Student: The target is small ribosomal subunit protein eS24 from a Candidatus Bathyarchaeota archaeon: MSVLKCQVMNERVNPLLGRREVEFIVHHKNAGTPSRYSIREYFSLNFNVPLEQVYVYSIDTRFGCGISRGIVHIYDTNDVAAKIVPTHIKIRNLKPDERKKYIEEIKRKNFKGKKS

The starting binder is a nanobody: QVQLVESGGGVVQPGRSLRLSCAASGSTSSIKVMGWYRQAPGKQRELVASISTDDGTTNYADSVKGRFTISRDNSKNTMYLQMNSLKPEDTAVYYCYAFASYRDYDGNRIMEAYWGQGTQVTVSS

Folding the sequences together gives this model.
Amino acid sequence: MSVLKCQVMNERVNPLLGRREVEFIVHHKNAGTPSRYSIREYFSLNFNVPLEQVYVYSIDTRFGCGISRGIVHIYDTNDVAAKIVPTHIKIRNLKPDERKKYIEEIKRKNFKGKKS
Amino acid sequence: QVQLVESGGGVVQPGRSLRLSCAASGSTSSIKVMGWYRQAPGKQRELVASISTDDGTTNYADSVKGRFTISRDNSKNTMYLQMNSLKPEDTAVYYCYAFASYRDYDGNRIMEAYWGQGTQVTVSS
């Protein structure tokens, strides 16, 4: 329960990309900075949409304020999200341990392709 | 502000049923989603089921699909979780939650989460 209250700064529906684009602020006094994944879960629950359709595109924590500002995209379907969401965003939205494993595997594949 | 009160927990034998209730009071017109989490001793909190107040769309954890049914009585601002074919692994404290969306005094859209105090469900021979 690291996120109790969130302010929606801007909300746009992008029908061409099949997504809702939300700019938000979250206050996290007395708790550590919320992880990208925990914010992803918060919006998934709040909008009652499967996690695979929710992606935090950016998050920026203001120094010393206990405030984070970010952008989350909520897709109409999993298929649309899978087609549209860039790989680096998918990776950043993974659980921390899963993200670390994925990044290491990609680096190994890229090194083999270049060095050979 | 929203207050949530759970009821209906208890001790039952495996294979039996329980029905949990969650009554919402206060600024209930702002509630957009209601649902249930559970937490067993030594385990992380697990989402069980959720329901949208506008269109009634439901979601369930894979572990409870086909056994649990979430429903809502719009006239009473009360949500129910019918738990059938209970198993010992369903033993947990069950928490009602609600997500509200409203505009504050300055016109900003606020999304706010509320949780109840929990009700114990114990499935034991």
């Amino acid at each position: 329960m690291s996120v109790l209250k969130c302010q929606v700064m801007n909300e746009r529906v992008n029908p061409l990309l099949g997504r809702r684009e939300v700019e938000f602020i979250v206050h996290h006094k007395n708790a550590g900075t919320p992880s990208r994944y925990s914010i992803r879960e918060y919006f998934s629950l709040n909008f009652n949409v499967p996690l695979e359709q929710v992606y935090v595109y950016s998050i920026d924590t203001r120094f010393g304020c206990g405030i984070s500002r970010g952008i989350v995209h909520i897709y109409d379907t999993n298929d649309v999200a899978a087609k549209i969401v860039p790989t680096h965003i998918k990776i950043r939205n993974l659980k921390p341990d899963e993200r670390k494993k994925y990044i290491e595997e990609i680096k190994r594949k890229n090194f083999k392709g270049k060095k050979s | 502000q929203v207050q949530l009160v759970e009821s209906g927990g208890g001790v039952v034998q495996p294979g039996r049923s329980l029905r949990l209730s969650c009554a919402a009071s206060g600024s209930t017109s702002s509630i957009k989603v209601m649902g249930w989490y559970r937490q067993a001793p030594g385990k992380q909190r697990e989402l069980v089921a959720s329901i949208s107040t506008d269109d009634g769309t439901t979601n369930y954890a894979d572990s409870v699909k086909g056994r649990f049914t979430i429903s809502r009585d719009n006239s009473k601002n009360t949500m129910y979780l019918q738990m059938n074919s209970l198993k010992p692994e369903d033993t947990a404290v069950y928490y009602c939650y609600a997500f509200a969306s409203y505009r504050d005094y300055d016109g900003n859209r606020i999304m706010e989460a509320y949780w109840g105090q929990g009700t114990q469900v114990t499935v034991s021979s």

Tutor: All the structures and effects here come from computation, and none is measured by experiment.

Student: Numbering each chain sequentially, what happens with the binder mutations I to L at position 51 and A to S at position 113?

Tutor: I51 in CDR2 only grazes target N48, while A113 in CDR3 pairs backbones with target L4 and packs against it. The mutant ranks lower. It has no reliable pose, so neither mutation can be singled out.

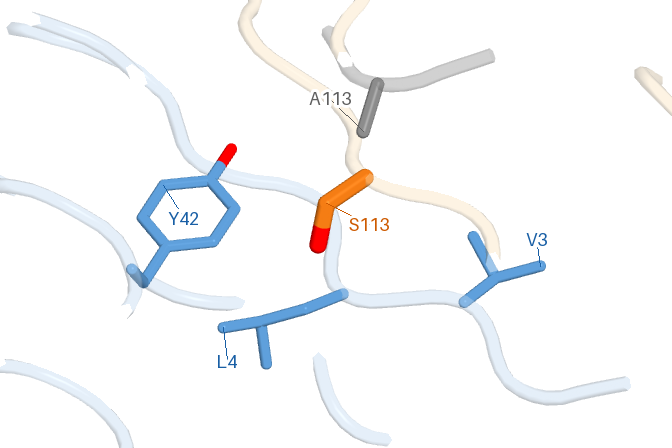
A to S at position 113 near target V3, L4 and Y42, with the old side chain gray, the new one orange and target residues blue. In every panel, a dashed line is a polar contact in that particular model; the description keeps to bonds found in a majority of the models.

Student: What about R to N at position 109?

Tutor: R109 in CDR3 pairs backbones with target V8, packs against it and forms a salt bridge with E11. This mutant ranks higher and becomes the parent sequence. Only the backbone hydrogen bond remains, so the contacts don't explain the gain.

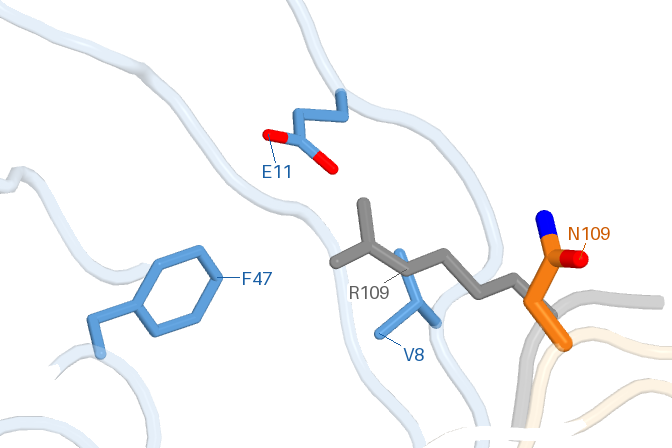
R to N at position 109, with target V8, E11 and F47.

Student: And N to I at position 59 with N to K at position 109?

Tutor: N59 in CDR2 hydrogen-bonds to target N48, and N109 has just its backbone bond. The pair is predicted to strengthen binding, and both carry forward. I59 lies against target N48, V49 and P50, while K109 restores the V8 packing and E11 salt bridge. Either could be responsible.

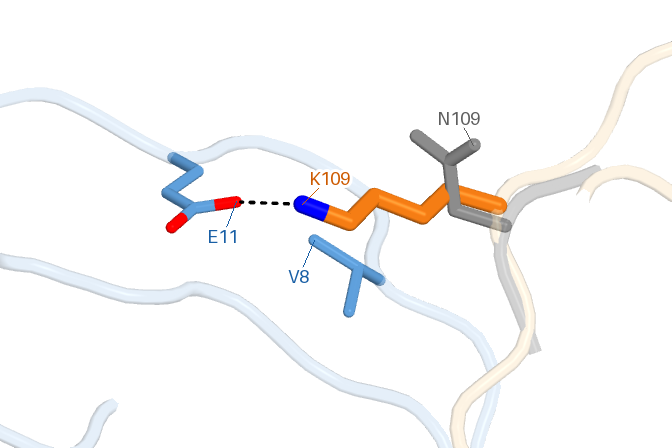
N to K at position 109, beside target V8 and E11.

Student: How about I to G at position 110 and E to M at position 112?

Tutor: Both CDR3 residues rest against target K5, and I110 also meets Q7. The mutant ranks far lower, with no dependable pose. Glycine may loosen the strand, and methionine removes a negative charge beside K5, but their effects can't be separated.

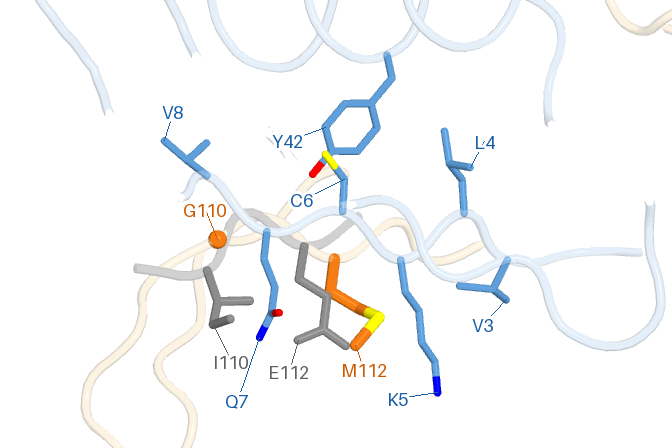
I to G at position 110 and E to M at position 112, along target V3 to V8 and Y42.

Student: What does M to I at position 111 do?

Tutor: M111 in CDR3 hydrogen-bonds through its backbone to target C6 and Y42, and packs against C6, V8, F43, N46 and F47. Predicted binding strengthens greatly, making this the parent sequence. Isoleucine keeps both bonds and packs against C6, V8, Y42 and N46. It no longer reaches the phenylalanines, but its compact, branched shape probably suits a strand better.

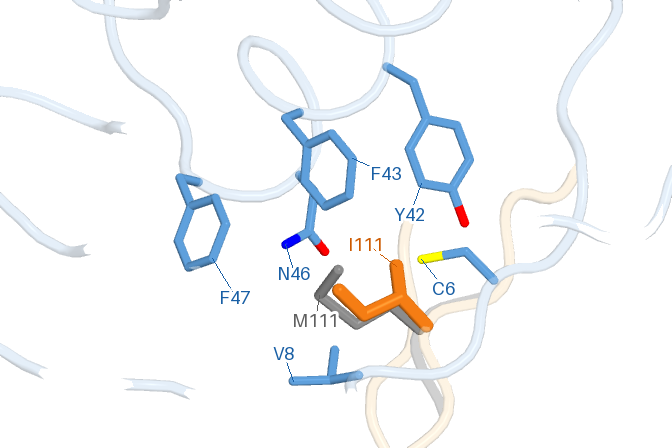
M to I at position 111, among target C6, V8, Y42, F43, N46 and F47.

Student: Suppose we combine F to P at position 99 with I to R at position 111.

Tutor: F99 in CDR3 lies against target helix residues Y42, L45 and N46, and I111 sits between that helix and the target strand. The mutant ranks much lower, and no pose is trustworthy. Losing the ring or pushing a charge into a largely nonpolar site could each be to blame.

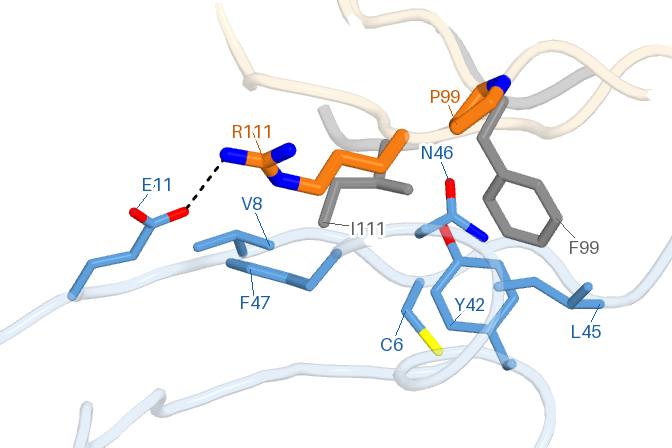
F to P at position 99 and I to R at position 111, with target C6, V8, E11, Y42, L45, N46 and F47.

Student: What about S to T at position 52?

Tutor: S52 in CDR2 hydrogen-bonds to target N48. The ranking is about the same, and the parent sequence stays. Threonine packs against N48 instead, so that bond seems dispensable.

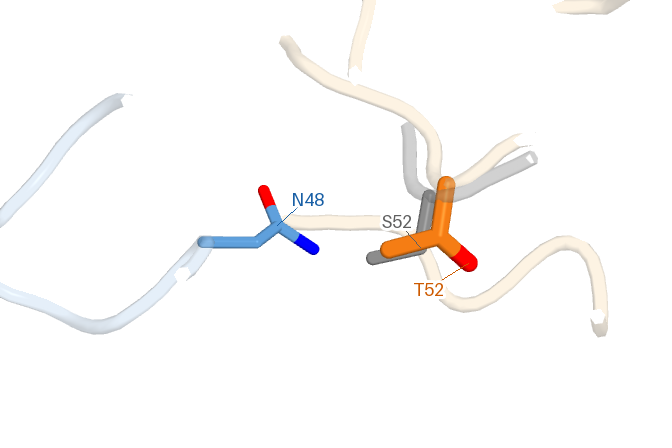
S to T at position 52, beside target N48.

Student: And I to T at position 51 with F to L at position 99?

Tutor: I51 skims target N48, and F99 covers Y42, L45 and N46. Together the mutations are predicted to weaken binding sharply. Both new residues keep those contacts and binder Y37 gains packing against target E41, but I111 stops packing against target C6, and A113 against L4. Perhaps CDR3 sits less snugly, though either mutation could cause that.

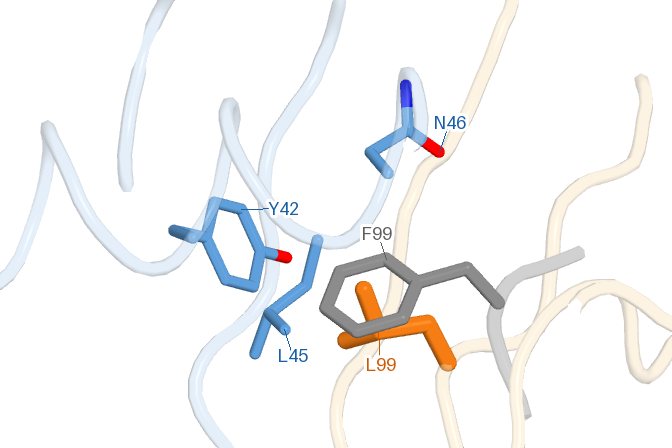
F to L at position 99, against target Y42, L45 and N46.

Student: What about I to L at position 51 alone?

Tutor: Again, I51 has only that faint contact with target N48. The mutant ranks level with the parent sequence, which is kept. Leucine is equally peripheral, though binder I59 loses target P50. That points to serine at 113 as the earlier problem, albeit in a different parent sequence.

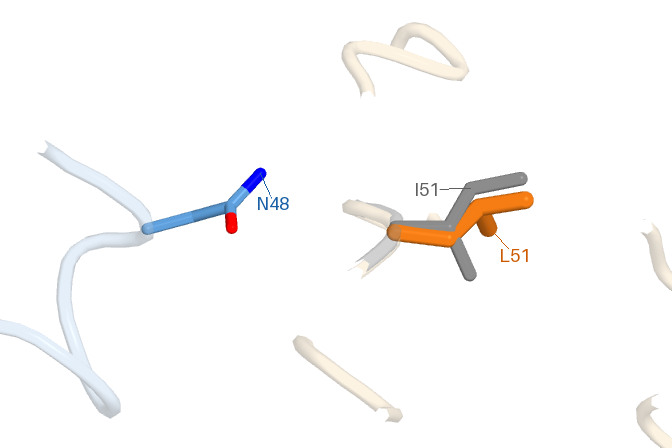
I to L at position 51, near target N48.

Student: How does I to N at position 110 fare?

Tutor: I110 packs against target K5 and Q7. With asparagine, the design ranks lower. N110 merely brushes K5, C6 and Q7, while binder N108 loses its hydrogen bond to Q7 and I111 its packing against C6. Binder Y102 and E112 gain polar contacts with K5, which apparently can't replace nonpolar packing along the strand.

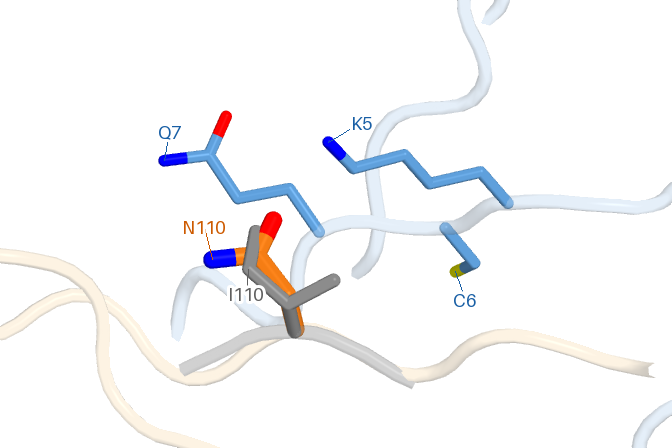
I to N at position 110, facing target K5, C6 and Q7.

Student: And S to Q at position 50?

Tutor: S50 in CDR2 hydrogen-bonds to target N48. Predicted binding hardly changes, so serine stays. Glutamine still bonds to N48, and adds packing and a hydrogen bond with target L45. However, binder V33 and S52 lose N48 and I59 loses P50, so gains and losses seem to cancel.

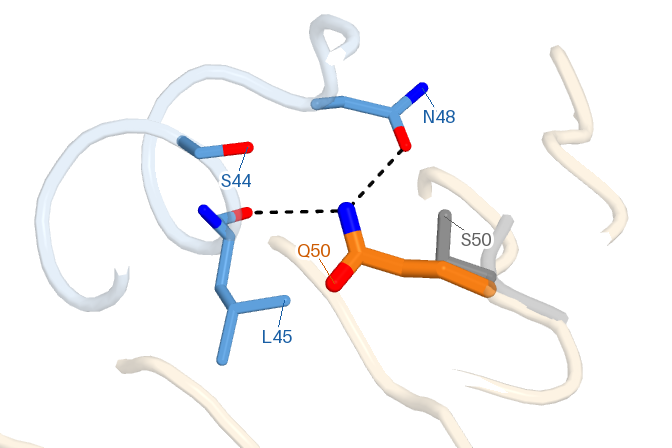
S to Q at position 50, with target S44, L45 and N48.

Student: What comes of I to W at position 111?

Tutor: I111 nestles among target C6, V8, Y42 and N46. This mutant ranks far lower. Tryptophan keeps the backbone bonds and reaches target E11, V22, F43 and F47, but loses Y42 packing, and binder Q44 stops packing against target K95. The ring is probably too bulky, however much it touches.

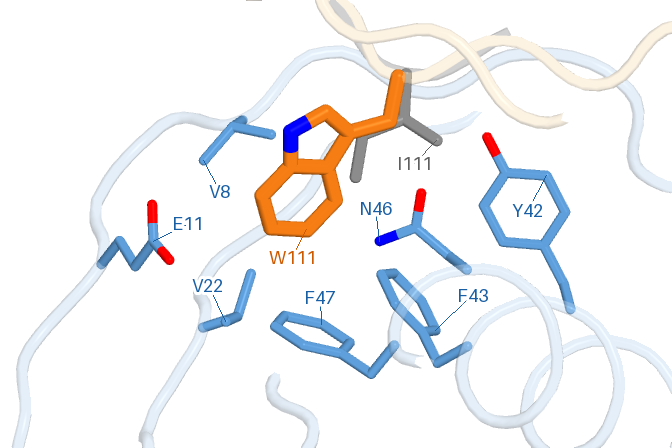
I to W at position 111, among target V8, E11, V22, Y42, F43, N46 and F47.

Student: What about T to Y at position 57?

Tutor: T57 in CDR2 bonds to target N48 through its backbone. The two designs rank alike, and threonine is retained. Tyrosine makes the same bond, which likely explains why the side chain matters little.

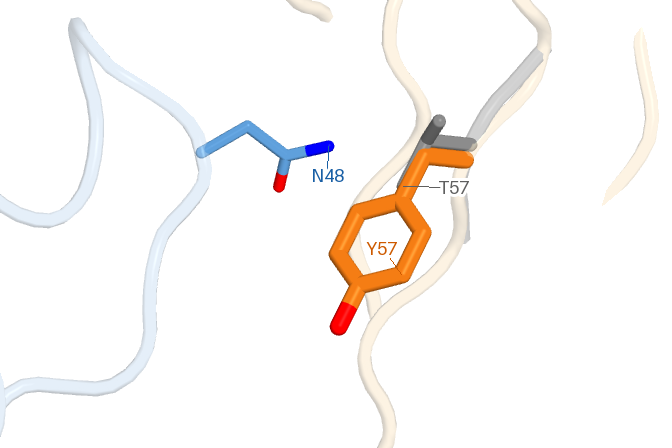
T to Y at position 57, next to target N48.

Student: And Y to D at position 97 with F to L at position 99?

Tutor: Both CDR3 rings press on target L45, and F99 also on Y42 and N46. A large weakening of binding is predicted. L99 keeps its partners, but D97 makes no lasting contact. Amid other shifts, binder Y37 and Q44 lose hydrogen bonds to target E41 and K95. Uncovering L45 is a plausible cause, though neither mutation is isolated.

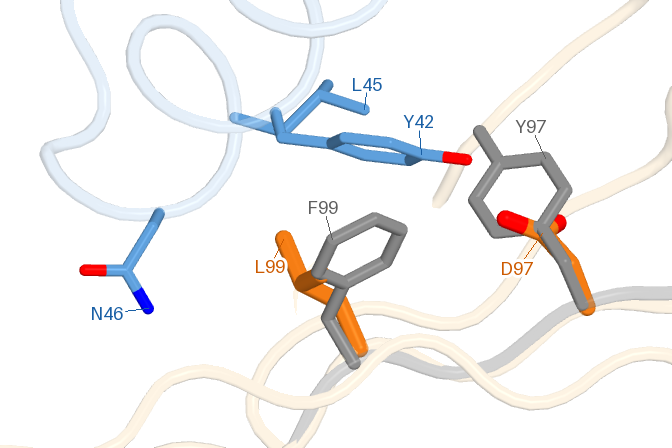
Y to D at position 97 and F to L at position 99 near target Y42, L45 and N46, with the old binder laid onto the new pose.

Student: What if we go back, with I to N at position 59?

Tutor: I59 spans target N48, V49 and P50. The ranking barely moves, and isoleucine stays. Asparagine regains its N48 hydrogen bonds, and binder L47 picks up target L45. Either chemistry seems acceptable, suggesting that K109 supplied the earlier joint gain.

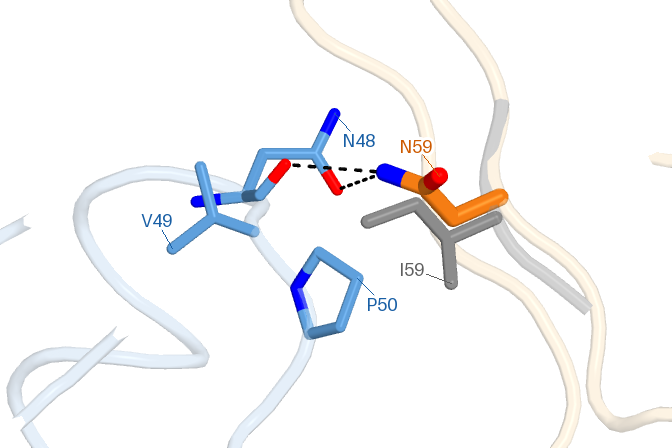
I to N at position 59, with target N48, V49 and P50.

Student: How about Y to Q at position 97?

Tutor: Y97 lies against target L45. The mutant ranks much lower. Glutamine scarcely reaches L45, and although binder L47 now meets it, the framework's hydrogen bonds to target E41 and K95 disappear. The ring probably both covers the leucine and helps seat the framework.

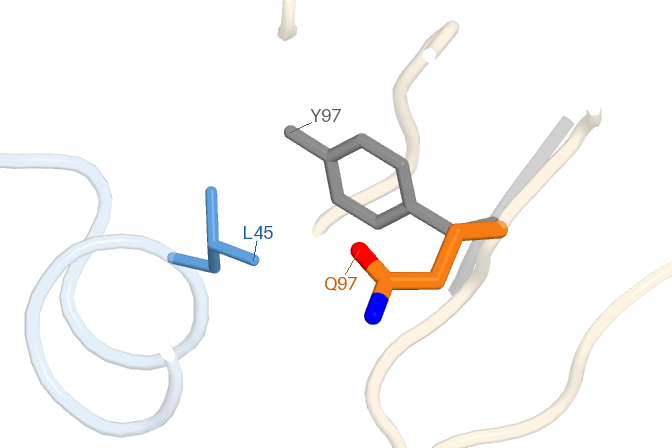
Y to Q at position 97, beside target L45.

Student: And I to Y at position 59 with K to H at position 109?

Tutor: I59 touches target N48, V49 and P50, while K109 holds V8 and E11. This pair is predicted to weaken binding. Y59 retains only P50, binder S52 loses its N48 bond, and L47 gains L45. H109 keeps V8 but has no salt bridge. That loss may matter, but asparagine outranked arginine without one, and tyrosine could be responsible.

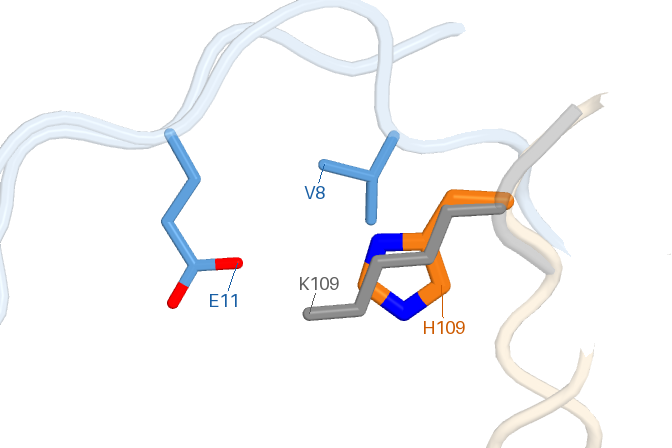
K to H at position 109, with target V8 and E11.

Student: What does F to D at position 99 do?

Tutor: F99 packs against target Y42, L45 and N46. Aspartate ranks far lower, with no credible pose. A small charged group is presumably a poor replacement for a ring on this largely nonpolar patch.

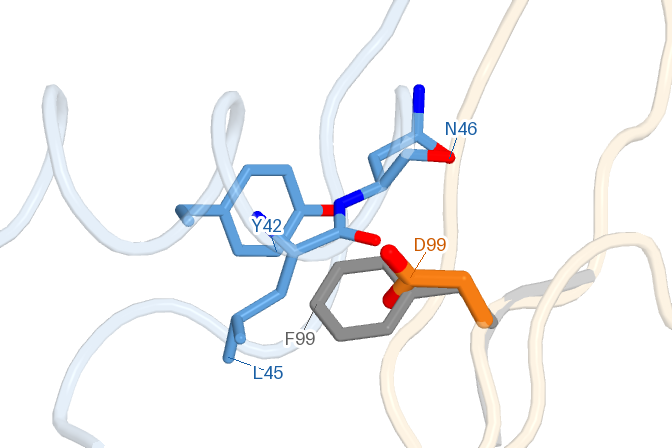
F to D at position 99 near target Y42, L45 and N46, with the mutant laid onto the parent sequence's pose.

Student: Which design is best overall?

Tutor: It carries N to I at position 59, R to K at position 109 and M to I at position 111. It ranks far higher than the start, with a confidently predicted interface: QVQLVESGGGVVQPGRSLRLSCAASGSTSSIKVMGWYRQAPGKQRELVASISTDDGTTIYADSVKGRFTISRDNSKNTMYLQMNSLKPEDTAVYYCYAFASYRDYDGNKIIEAYWGQGTQVTVSS

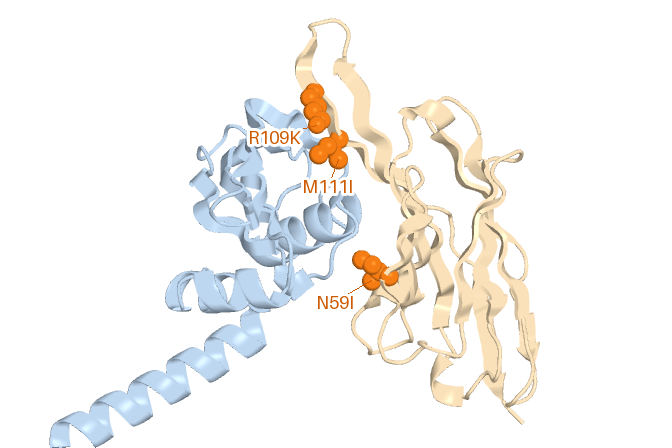
The final complex, with the target pale blue, the binder pale orange and side chains that differ from the start as orange spheres.

Student: So what does this target want from a binder?

Tutor: The predictions favor a CDR3 strand whose positions 109, 111 and 113 pair backbones with target V8, C6 and L4. Position 111 does best with compact, nonpolar isoleucine, ahead of methionine and tryptophan. Isoleucine also suits 110, across target K5 and Q7. Lysine fits 109, near target E11, although a salt bridge alone guarantees nothing, and alanine is the safer choice at 113.

They also favor aromatic rings at binder 97 and 99, over the target helix around L45. CDR2, near target N48, is more forgiving, tolerating the single substitutions tried at 50, 51, 52, 57 and 59. The changes to avoid are excess bulk at 111 and polar or charged replacements for the packing residues at 97, 99 and 110.